# Shaping a minibinder for an archaeal nucleotide enzyme

The target is a probable inosine/xanthosine triphosphatase from Saccharolobus islandicus. The site on it spans one face of a helix, neighboring strands and nearby loops, mixing hydrophobic and polar side chains.

Target sequence: MVTIALGSKNPVKINATKEALDVLKLNWDLIGIEVDSGVDKQPFCDQTYVGARNRALNVIRVTNADIGLGIEGGVCNVYGKFIANAVVYVITKEGLENFAISSSFTLPSSMVSLILQGKELGEASDIIFKTNNSKTKEGAIGLLTNNVINRKMLYVQPIVLALYPIYNTMINNTPF

The starting minibinder, 63 residues long: METVRFRVPNKYGDEYIVYVPVEYAKKDDLEIYVLDDGRGTYAVVIVDDEERQYPVELVRRRR

Predicted starting complex, target first:
């Protein structure tokens, strides 16, 4: 039985991982453990990748899991606009590493201002939309898209993408 | 281009100099932030619901 450890206890991330495994028809045991990301709670650019990798490293280190998974959301100025996305990082006991990046979306300047003042993305979206707990429920993407795309959906695709070197039998023992 | 000189702290209290074009510096909704995003340190100037980036010069490190 393959065990996969997610370096977070966030319910949205856990449920997205469960959905990704279900879609892939993988009967793996999932455990979620909160671990240190080693980066600011609102990472920017390269720090988002570093946070995701640290979560995967830390969770596989502290568990007997076969696979460590890290998911980190962040913000970056790309092409002159601030965007939000998430990085998913995968590490196996055998030393295979891979990652994927979610869809990216631009942020309104009012959210960018709040983030540059020190708010997390979830806090900024709560202020703008006058809501609570957007980080654990809809997220900024859900509030911006009238919940047509929610935060779980944002994570599912990059999880599937990050895992393909493990589950794709045609790509056998060839790390990317 | 005519600019206005601002002294702006980052979130750690390090102070930077930023030169902002006069046309933006006059605006009532002007915001200036110094950001280090791991790729570099620069100013983000927000005015009229637009963000612009400008180079910075370190003046004083708080730490």
């Amino acid at each position: 039985m393959v065990t996969i450890a997610l370096g977070s206890k966030n319910p949205v991330k856990i449920n997205a991982t469960k959905e990704a495994l279900d879609v892939l028809k993988l009967n793996w045991d999932l455990i979620g453990i909160e671990v240190d990301s080693g980066v600011d709670k609102q990472p920017f650019c390269d720090q988002t990748y570093v946070g995701a990798r640290n979560r995967a490293l830390n969770v596989i280190r502290v568990t007997n899991a076969d696979i460590g998974l890290g998911i980190e959301g962040g913000v970056c100025n790309v092409y002159g606009k601030f965007i939000a996305n998430a990085v998913v990082y995968v590490i196996t006991k055998e030393g295979l590493e891979n990652f994927a990046i979610s869809s990216s979306f631009t942020l309104p300047s009012s959210m960018v201002s709040l983030i540059l003042q020190g708010k997390e993305l979830g806090e900024a979206s709560d202020i703008i939309f006058k809501t609570n707990n957007s980080k654990t429920k809809e997220g900024a993407i859900g509030l911006l898209t009238n919940n047509v795309i929610n935060r779980k959906m944002l994570y599912v695709q990059p999880i599937v993408l990050a895992l393909y070197p493990i589950y794709n039998t045609m790509i056998n023992n060839t790390p990317f | 281009m005519e600019t206005v000189r601002f002294r702006v702290p980052n979130k750690y209290g390090d102070e930077y100099i930023v030169y902002v074009p006069v046309e933006y510096a006059k605006k009532d909704d002007l915001e200036i932030y110094v950001l280090d995003d791991g790729r570099g340190t620069y100013a983000v100037v927000i005015v009229d619901d637009e963000e612009r980036q400008y180079p910075v010069e370190l003046v004083r490190r708080r730490r």

Every structure and binding outcome here comes from computation, not measurement. Each design makes one or more swaps in the parent sequence, the best one so far. Target residues are identified as such, and all others belong to the binder.

## 1. What does p.Glu51Leu do?

Predicted affinity stays about the same, so the parent sequence stands. Glu51, on strand 5, rests against target Phe82, Ser109 and Val112 and hydrogen-bonds to that serine. Leucine keeps the two hydrophobic contacts, while Asp49 picks up a hydrogen bond to the serine.

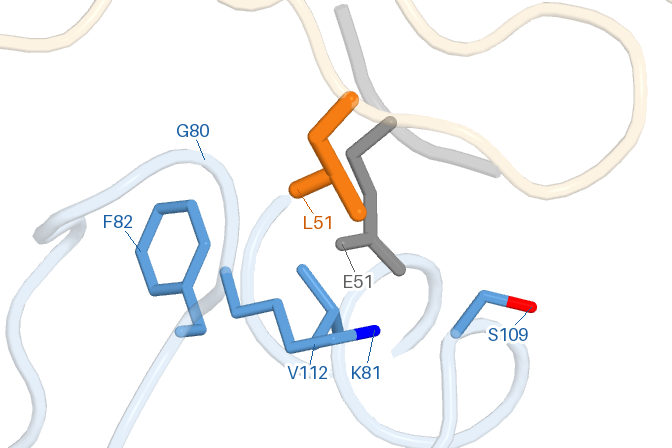
The p.Glu51Leu swap, with the old side chain in gray, the new one in orange and target residues, including Phe82, Ser109 and Val112, in blue. The close-ups each come from a single predicted structure, whose polar contacts are dashed; some don't hold up in repeat predictions, and the text doesn't count them.

## 2. How does p.Glu31Lys/p.Gly40Asn/p.Glu51Leu/p.Gln53Pro fare?

Computed binding falls sharply, and the set is discarded. The binder cannot be placed reliably. In the parent sequence, Glu31 hydrogen-bonds to target Ser113 and Gln53 to target Asn77. Reversing a charge or putting proline in a strand could be disruptive, but no single swap can be blamed.

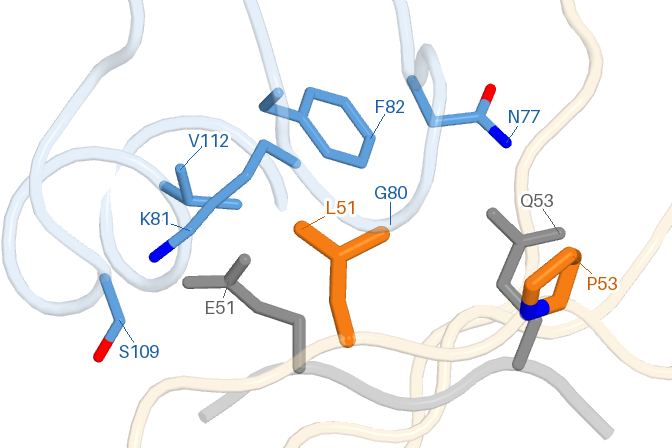
The p.Glu51Leu/p.Gln53Pro swaps, shown with target Asn77, Phe82 and Val112.

## 3. What happens with p.Leu35Tyr?

The calculation strongly disfavors it and finds no dependable binding arrangement. Leu35, on strand 3, nestles among target Phe44, Phe82 and Leu116. That hydrophobic patch probably cannot accommodate a bulky ring with a polar tip, and leucine stays.

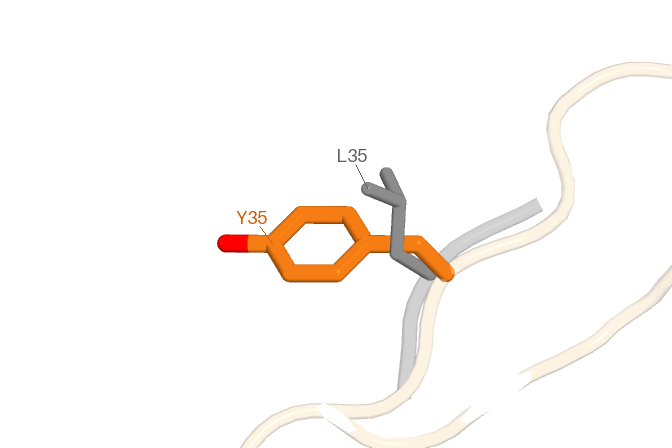
The p.Leu35Tyr swap, with the old binder overlaid on the new pose.

## 4. What about p.Glu31Lys alone?

Predicted affinity decreases, and the swap is dropped. Glu31, on strand 3, can accept a hydrogen bond from target Ser113, whereas lysine only grazes that residue. The Lys11 salt bridge to target Asp40 and the Gln53 hydrogen bond to target Asn77 also disappear.

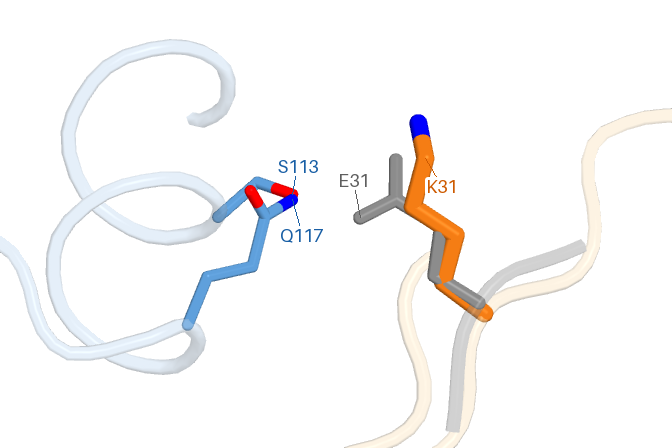
The p.Glu31Lys swap beside target Ser113 and Gln117.

## 5. Where does p.Glu51Ser lead?

It is predicted to weaken binding and is not kept. Serine hydrogen-bonds to target Asn77 and Gly80 and still touches target Phe82, but leaves target Ser109 and Val112. The new polar bonds apparently do not repay the lost contact with the helix.

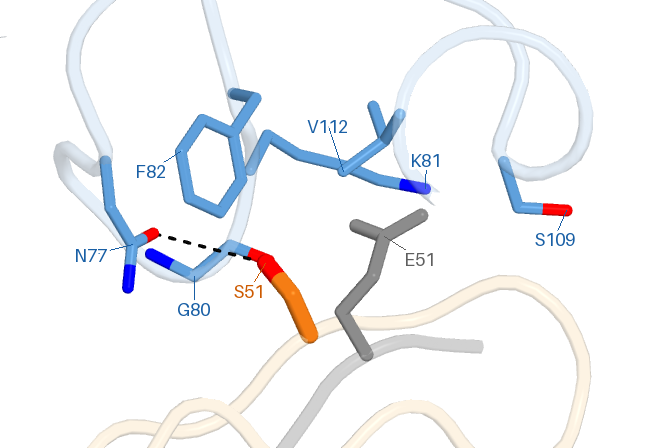
The p.Glu51Ser swap with target Asn77, Gly80, Phe82, Ser109 and Val112.

## 6. What is the effect of p.Tyr33Phe?

Computed binding goes up slightly, making this the parent sequence. The ring on strand 3 still lies against target Leu116 and Gln117, but removing its hydroxyl ends the hydrogen bonds to target Ser113 and Gln117. Ring packing seems to be what matters, perhaps because water can satisfy those polar partners equally well.

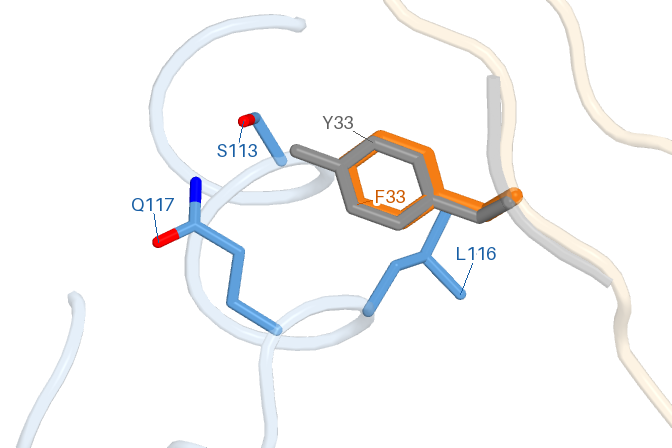
The p.Tyr33Phe swap near target Ser113, Leu116 and Gln117.

## 7. How does p.Asp36Asn compare?

Predicted affinity is essentially unchanged, so aspartate remains. Neither residue makes lasting contact with the target from this loop, which may be why removing the charge matters little.

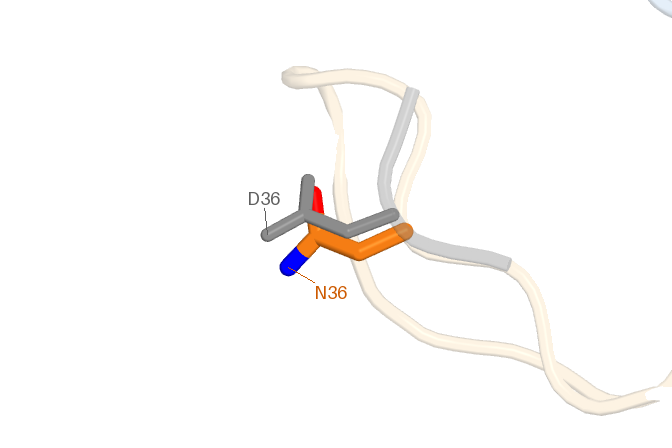
A close view of p.Asp36Asn.

## 8. What comes of p.Glu51Thr?

It is predicted to strengthen binding and joins the parent sequence. Threonine keeps contact with target Ser109 and Val112. It gives up glutamate's hydrogen bond to that serine, its contact with target Phe82 and a salt bridge to target Lys81 present in the parent sequence's model.

Those losses do not explain a gain. One possibility is that threonine, which branches at its beta carbon, suits a strand better than glutamate, leucine or serine.

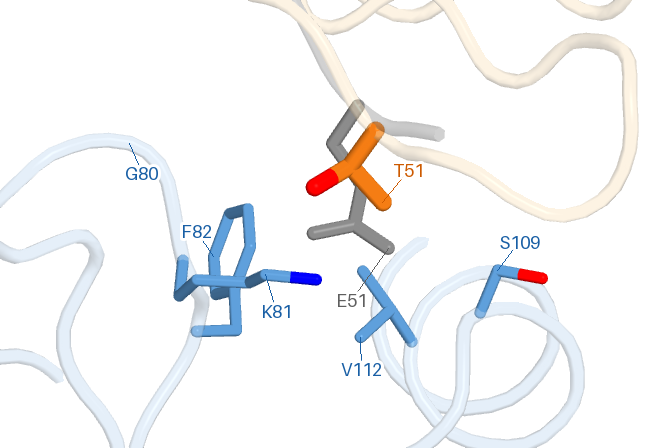
The p.Glu51Thr swap with target Lys81, Phe82, Ser109 and Val112.

## 9. What does p.Lys11Arg/p.Val34Ala/p.Thr51Ile/p.Glu57Arg do?

Computed binding holds about level, and the set is not adopted. Unlike lysine in the parent sequence, Arg11 forms a salt bridge with target Asp40 and reaches target Gln42, Phe44 and Gln47. Ile51 trades target Ser109 for target Phe82, while positions 34 and 57 stay off the interface. More contacts need not mean higher predicted affinity.

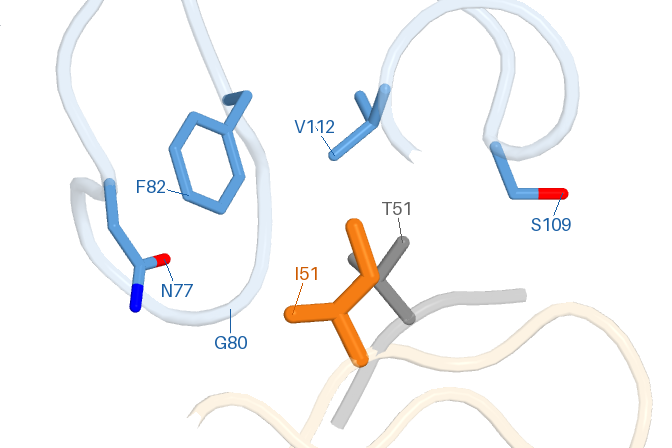
The p.Thr51Ile swap with target Phe82, Ser109 and Val112.

## 10. How does p.Glu31Lys/p.Leu35Met/p.Ile46Phe/p.Gln53Pro turn out?

Predicted affinity drops steeply, leaving the parent sequence in place. All the replaced residues touch the target, including Ile46 against target Val112 and Ser113, and the new placement is too uncertain to interpret. Lys31 is already disfavored alone, but its share here is unknown.

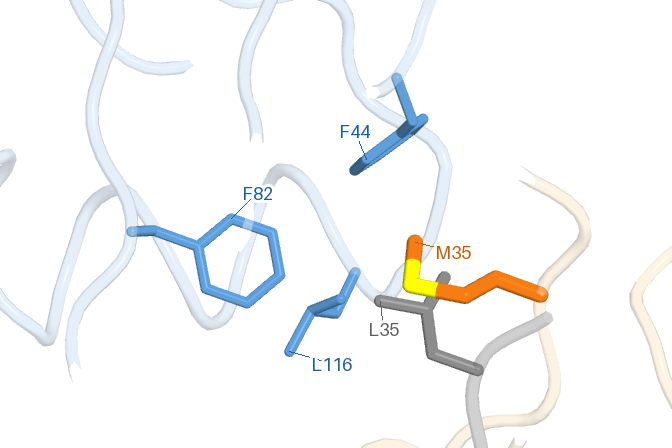
The p.Leu35Met swap from this set, with target Phe44, Phe82 and Leu116.

## 11. What about p.Lys11Arg by itself?

The calculation shows no real preference, so lysine stays. Arginine gives this loop a salt bridge to target Asp40 that the parent sequence lacks. That bridge comes and goes between designs without tracking the outcome, suggesting it contributes little.

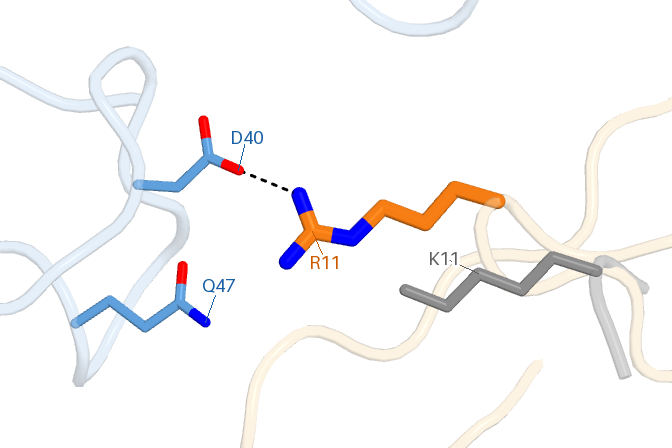
The p.Lys11Arg swap near target Asp40 and Gln47, with the old binder overlaid on the new pose.

## 12. What follows from p.Glu31Gln?

Computed binding hardly moves, and glutamate is retained. Glutamine preserves the hydrogen bond to target Ser113. Taken with the lysine result, this suggests that position 31 benefits from a hydrogen-bond acceptor but needs no negative charge.

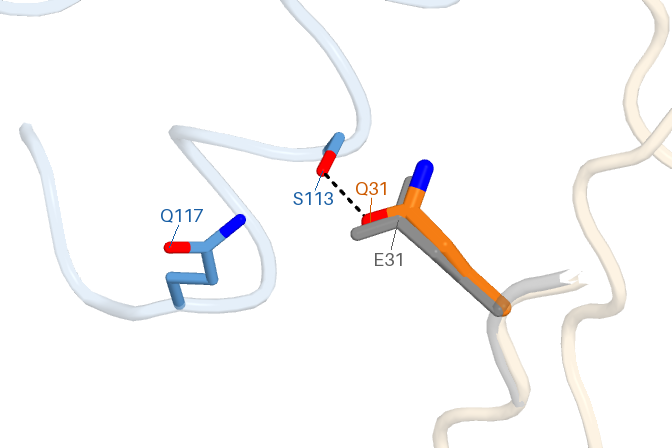
The p.Glu31Gln swap beside target Ser113 and Gln117.

## 13. How does p.Val34Ala/p.Thr51Ile/p.Gln53Asn/p.Glu57Arg fare?

Predicted affinity increases slightly, and all four swaps carry forward. Ile51 touches target Phe82 and Val112, a hydrophobic pairing, where threonine touches target Ser109 and Val112. The shorter Asn53 keeps the hydrogen bond to target Asn77, and Tyr42 adds another. Ala34 and Arg57 make no consistent contact.

Design 9 shares three of these swaps but differs at both 11 and 53, so the comparison cannot single one out.

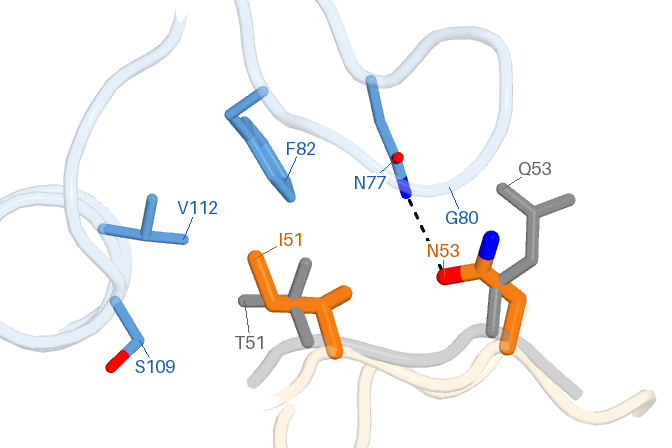
The p.Thr51Ile/p.Gln53Asn swaps with target Asn77, Phe82 and Val112.

## 14. What does p.Leu35Met do alone?

Computed binding goes down, so leucine is kept. Methionine reaches the same target Phe44, Phe82 and Leu116, although Ile46 loses touch with target Val112. Since tyrosine is also disfavored, the patch seems to prefer leucine's compact, branched shape.

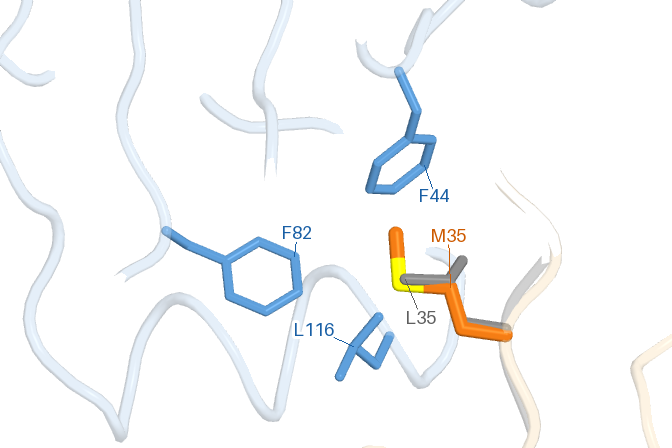
The p.Leu35Met swap among target Phe44, Phe82 and Leu116.

## 15. What happens with p.Asn53Ile?

Predicted affinity is much the same, and asparagine remains. Isoleucine leans on target Asn77 instead of hydrogen-bonding to it, and the Tyr42 bond to that residue also vanishes. Packing may compensate for the polar contacts here.

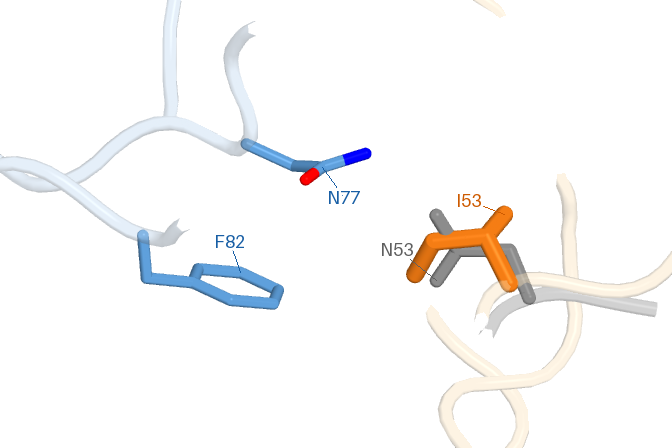
The p.Asn53Ile swap near target Asn77 and Phe82.

## 16. Where does p.Arg52His lead?

The calculation slightly favors it, and His52 enters the parent sequence. Neither arginine nor histidine engages the target steadily from this spot on strand 5, so the contacts leave the gain unexplained.

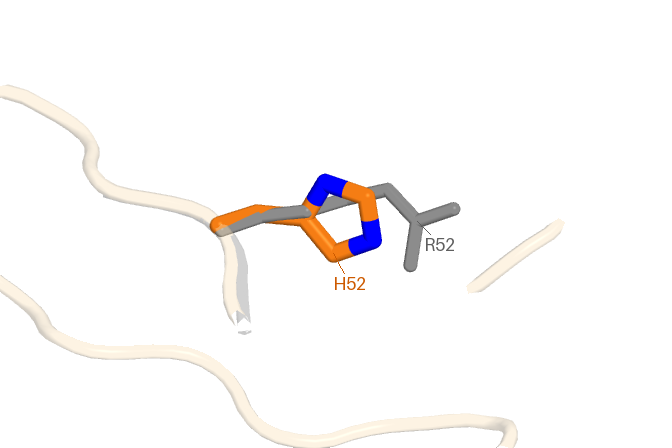
A close view of p.Arg52His.

## 17. How does p.Ile51Tyr compare?

It is predicted to weaken binding greatly and is set aside. Tyrosine keeps isoleucine's contacts with target Phe82 and Val112, adds target Lys81 and Ser109, and hydrogen-bonds to the backbone of target Phe82. However, Asp49 loses its bond to target Ser109, and Asp37 leaves target Phe44. The large ring may push the surrounding interface out of position.

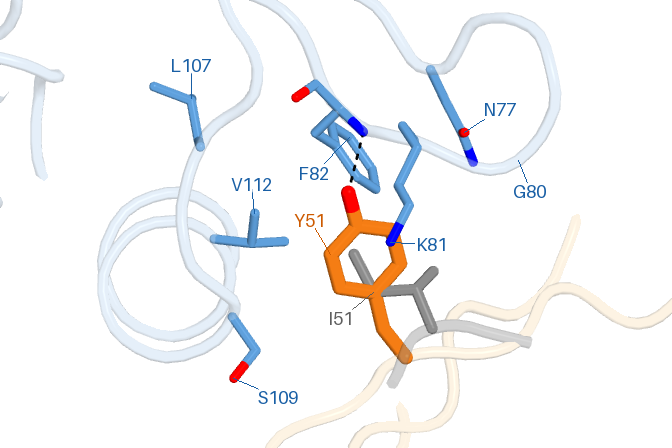
The p.Ile51Tyr swap with target Lys81, Phe82, Ser109 and Val112.

## 18. What is the effect of p.Ile46Tyr?

Predicted affinity decreases sharply, so isoleucine stays. From strand 4, Ile46 sits against target Val112 and Ser113, whereas tyrosine touches and hydrogen-bonds to target Ser109. Leu35 also parts from target Leu116, suggesting that the extra bulk disturbs how the binder's sheet meets the helix.

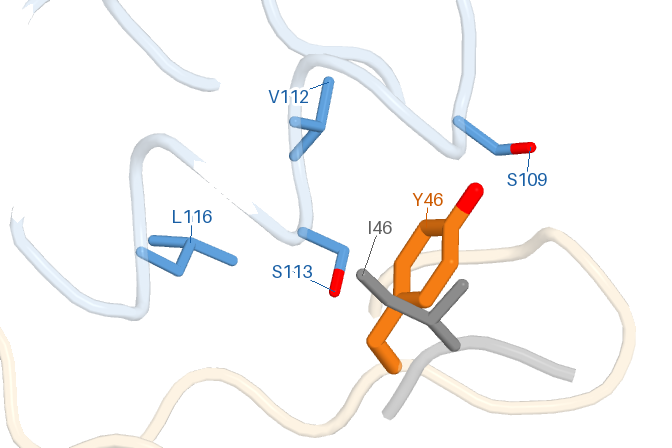
The p.Ile46Tyr swap with target Ser109, Val112, Ser113 and Leu116.

## What this target wants from a binder

The best sequence overall comes from design 16: METVRFRVPNKYGDEYIVYVPVEYAKKDDLEIFALDDGRGTYAVVIVDDEIHNYPVRLVRRRR

Relative to the start, it carries p.Tyr33Phe/p.Val34Ala/p.Glu51Ile/p.Arg52His/p.Gln53Asn/p.Glu57Arg. Its predicted binding is far stronger, though the modelled interface is only moderately certain.

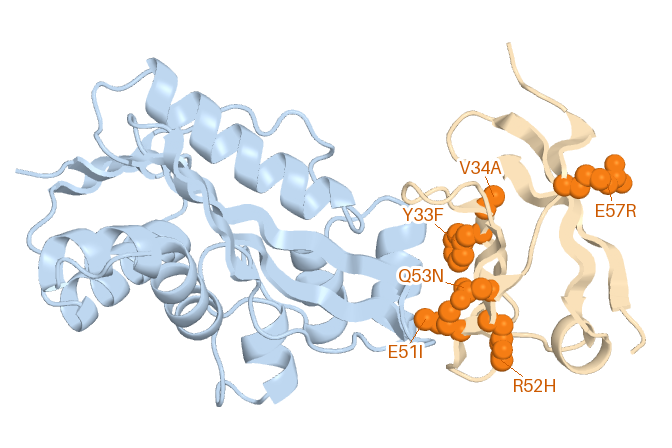
The final complex, with the target in pale blue, the binder in pale orange and side chains that differ from the start as orange spheres.

The predictions favor a sheet that lays Phe33, Leu35, Val44, Ile46 and Ile51 across target Phe44, Phe82, Val112 and Leu116. Shape appears to matter as much as hydrophobicity. Leucine is preferred at 35, isoleucine at 46, and a compact, beta-branched threonine or isoleucine at 51. At 33, a ring without a hydroxyl has a slight edge.

Around that core, the predictions favor a hydrogen-bond acceptor at 31, either glutamate or glutamine, facing target Ser113. Position 53 is more tolerant, meeting target Asn77 with either an amide or isoleucine.

The calculations argue against tyrosine at 35, 46 or 51, methionine at 35, serine at 51 and lysine at 31. Proline at 53 appears only in strongly disfavored combinations, so it is suspect but untested alone. Overall, they reward a close hydrophobic fit more than extra hydrogen bonds or salt bridges.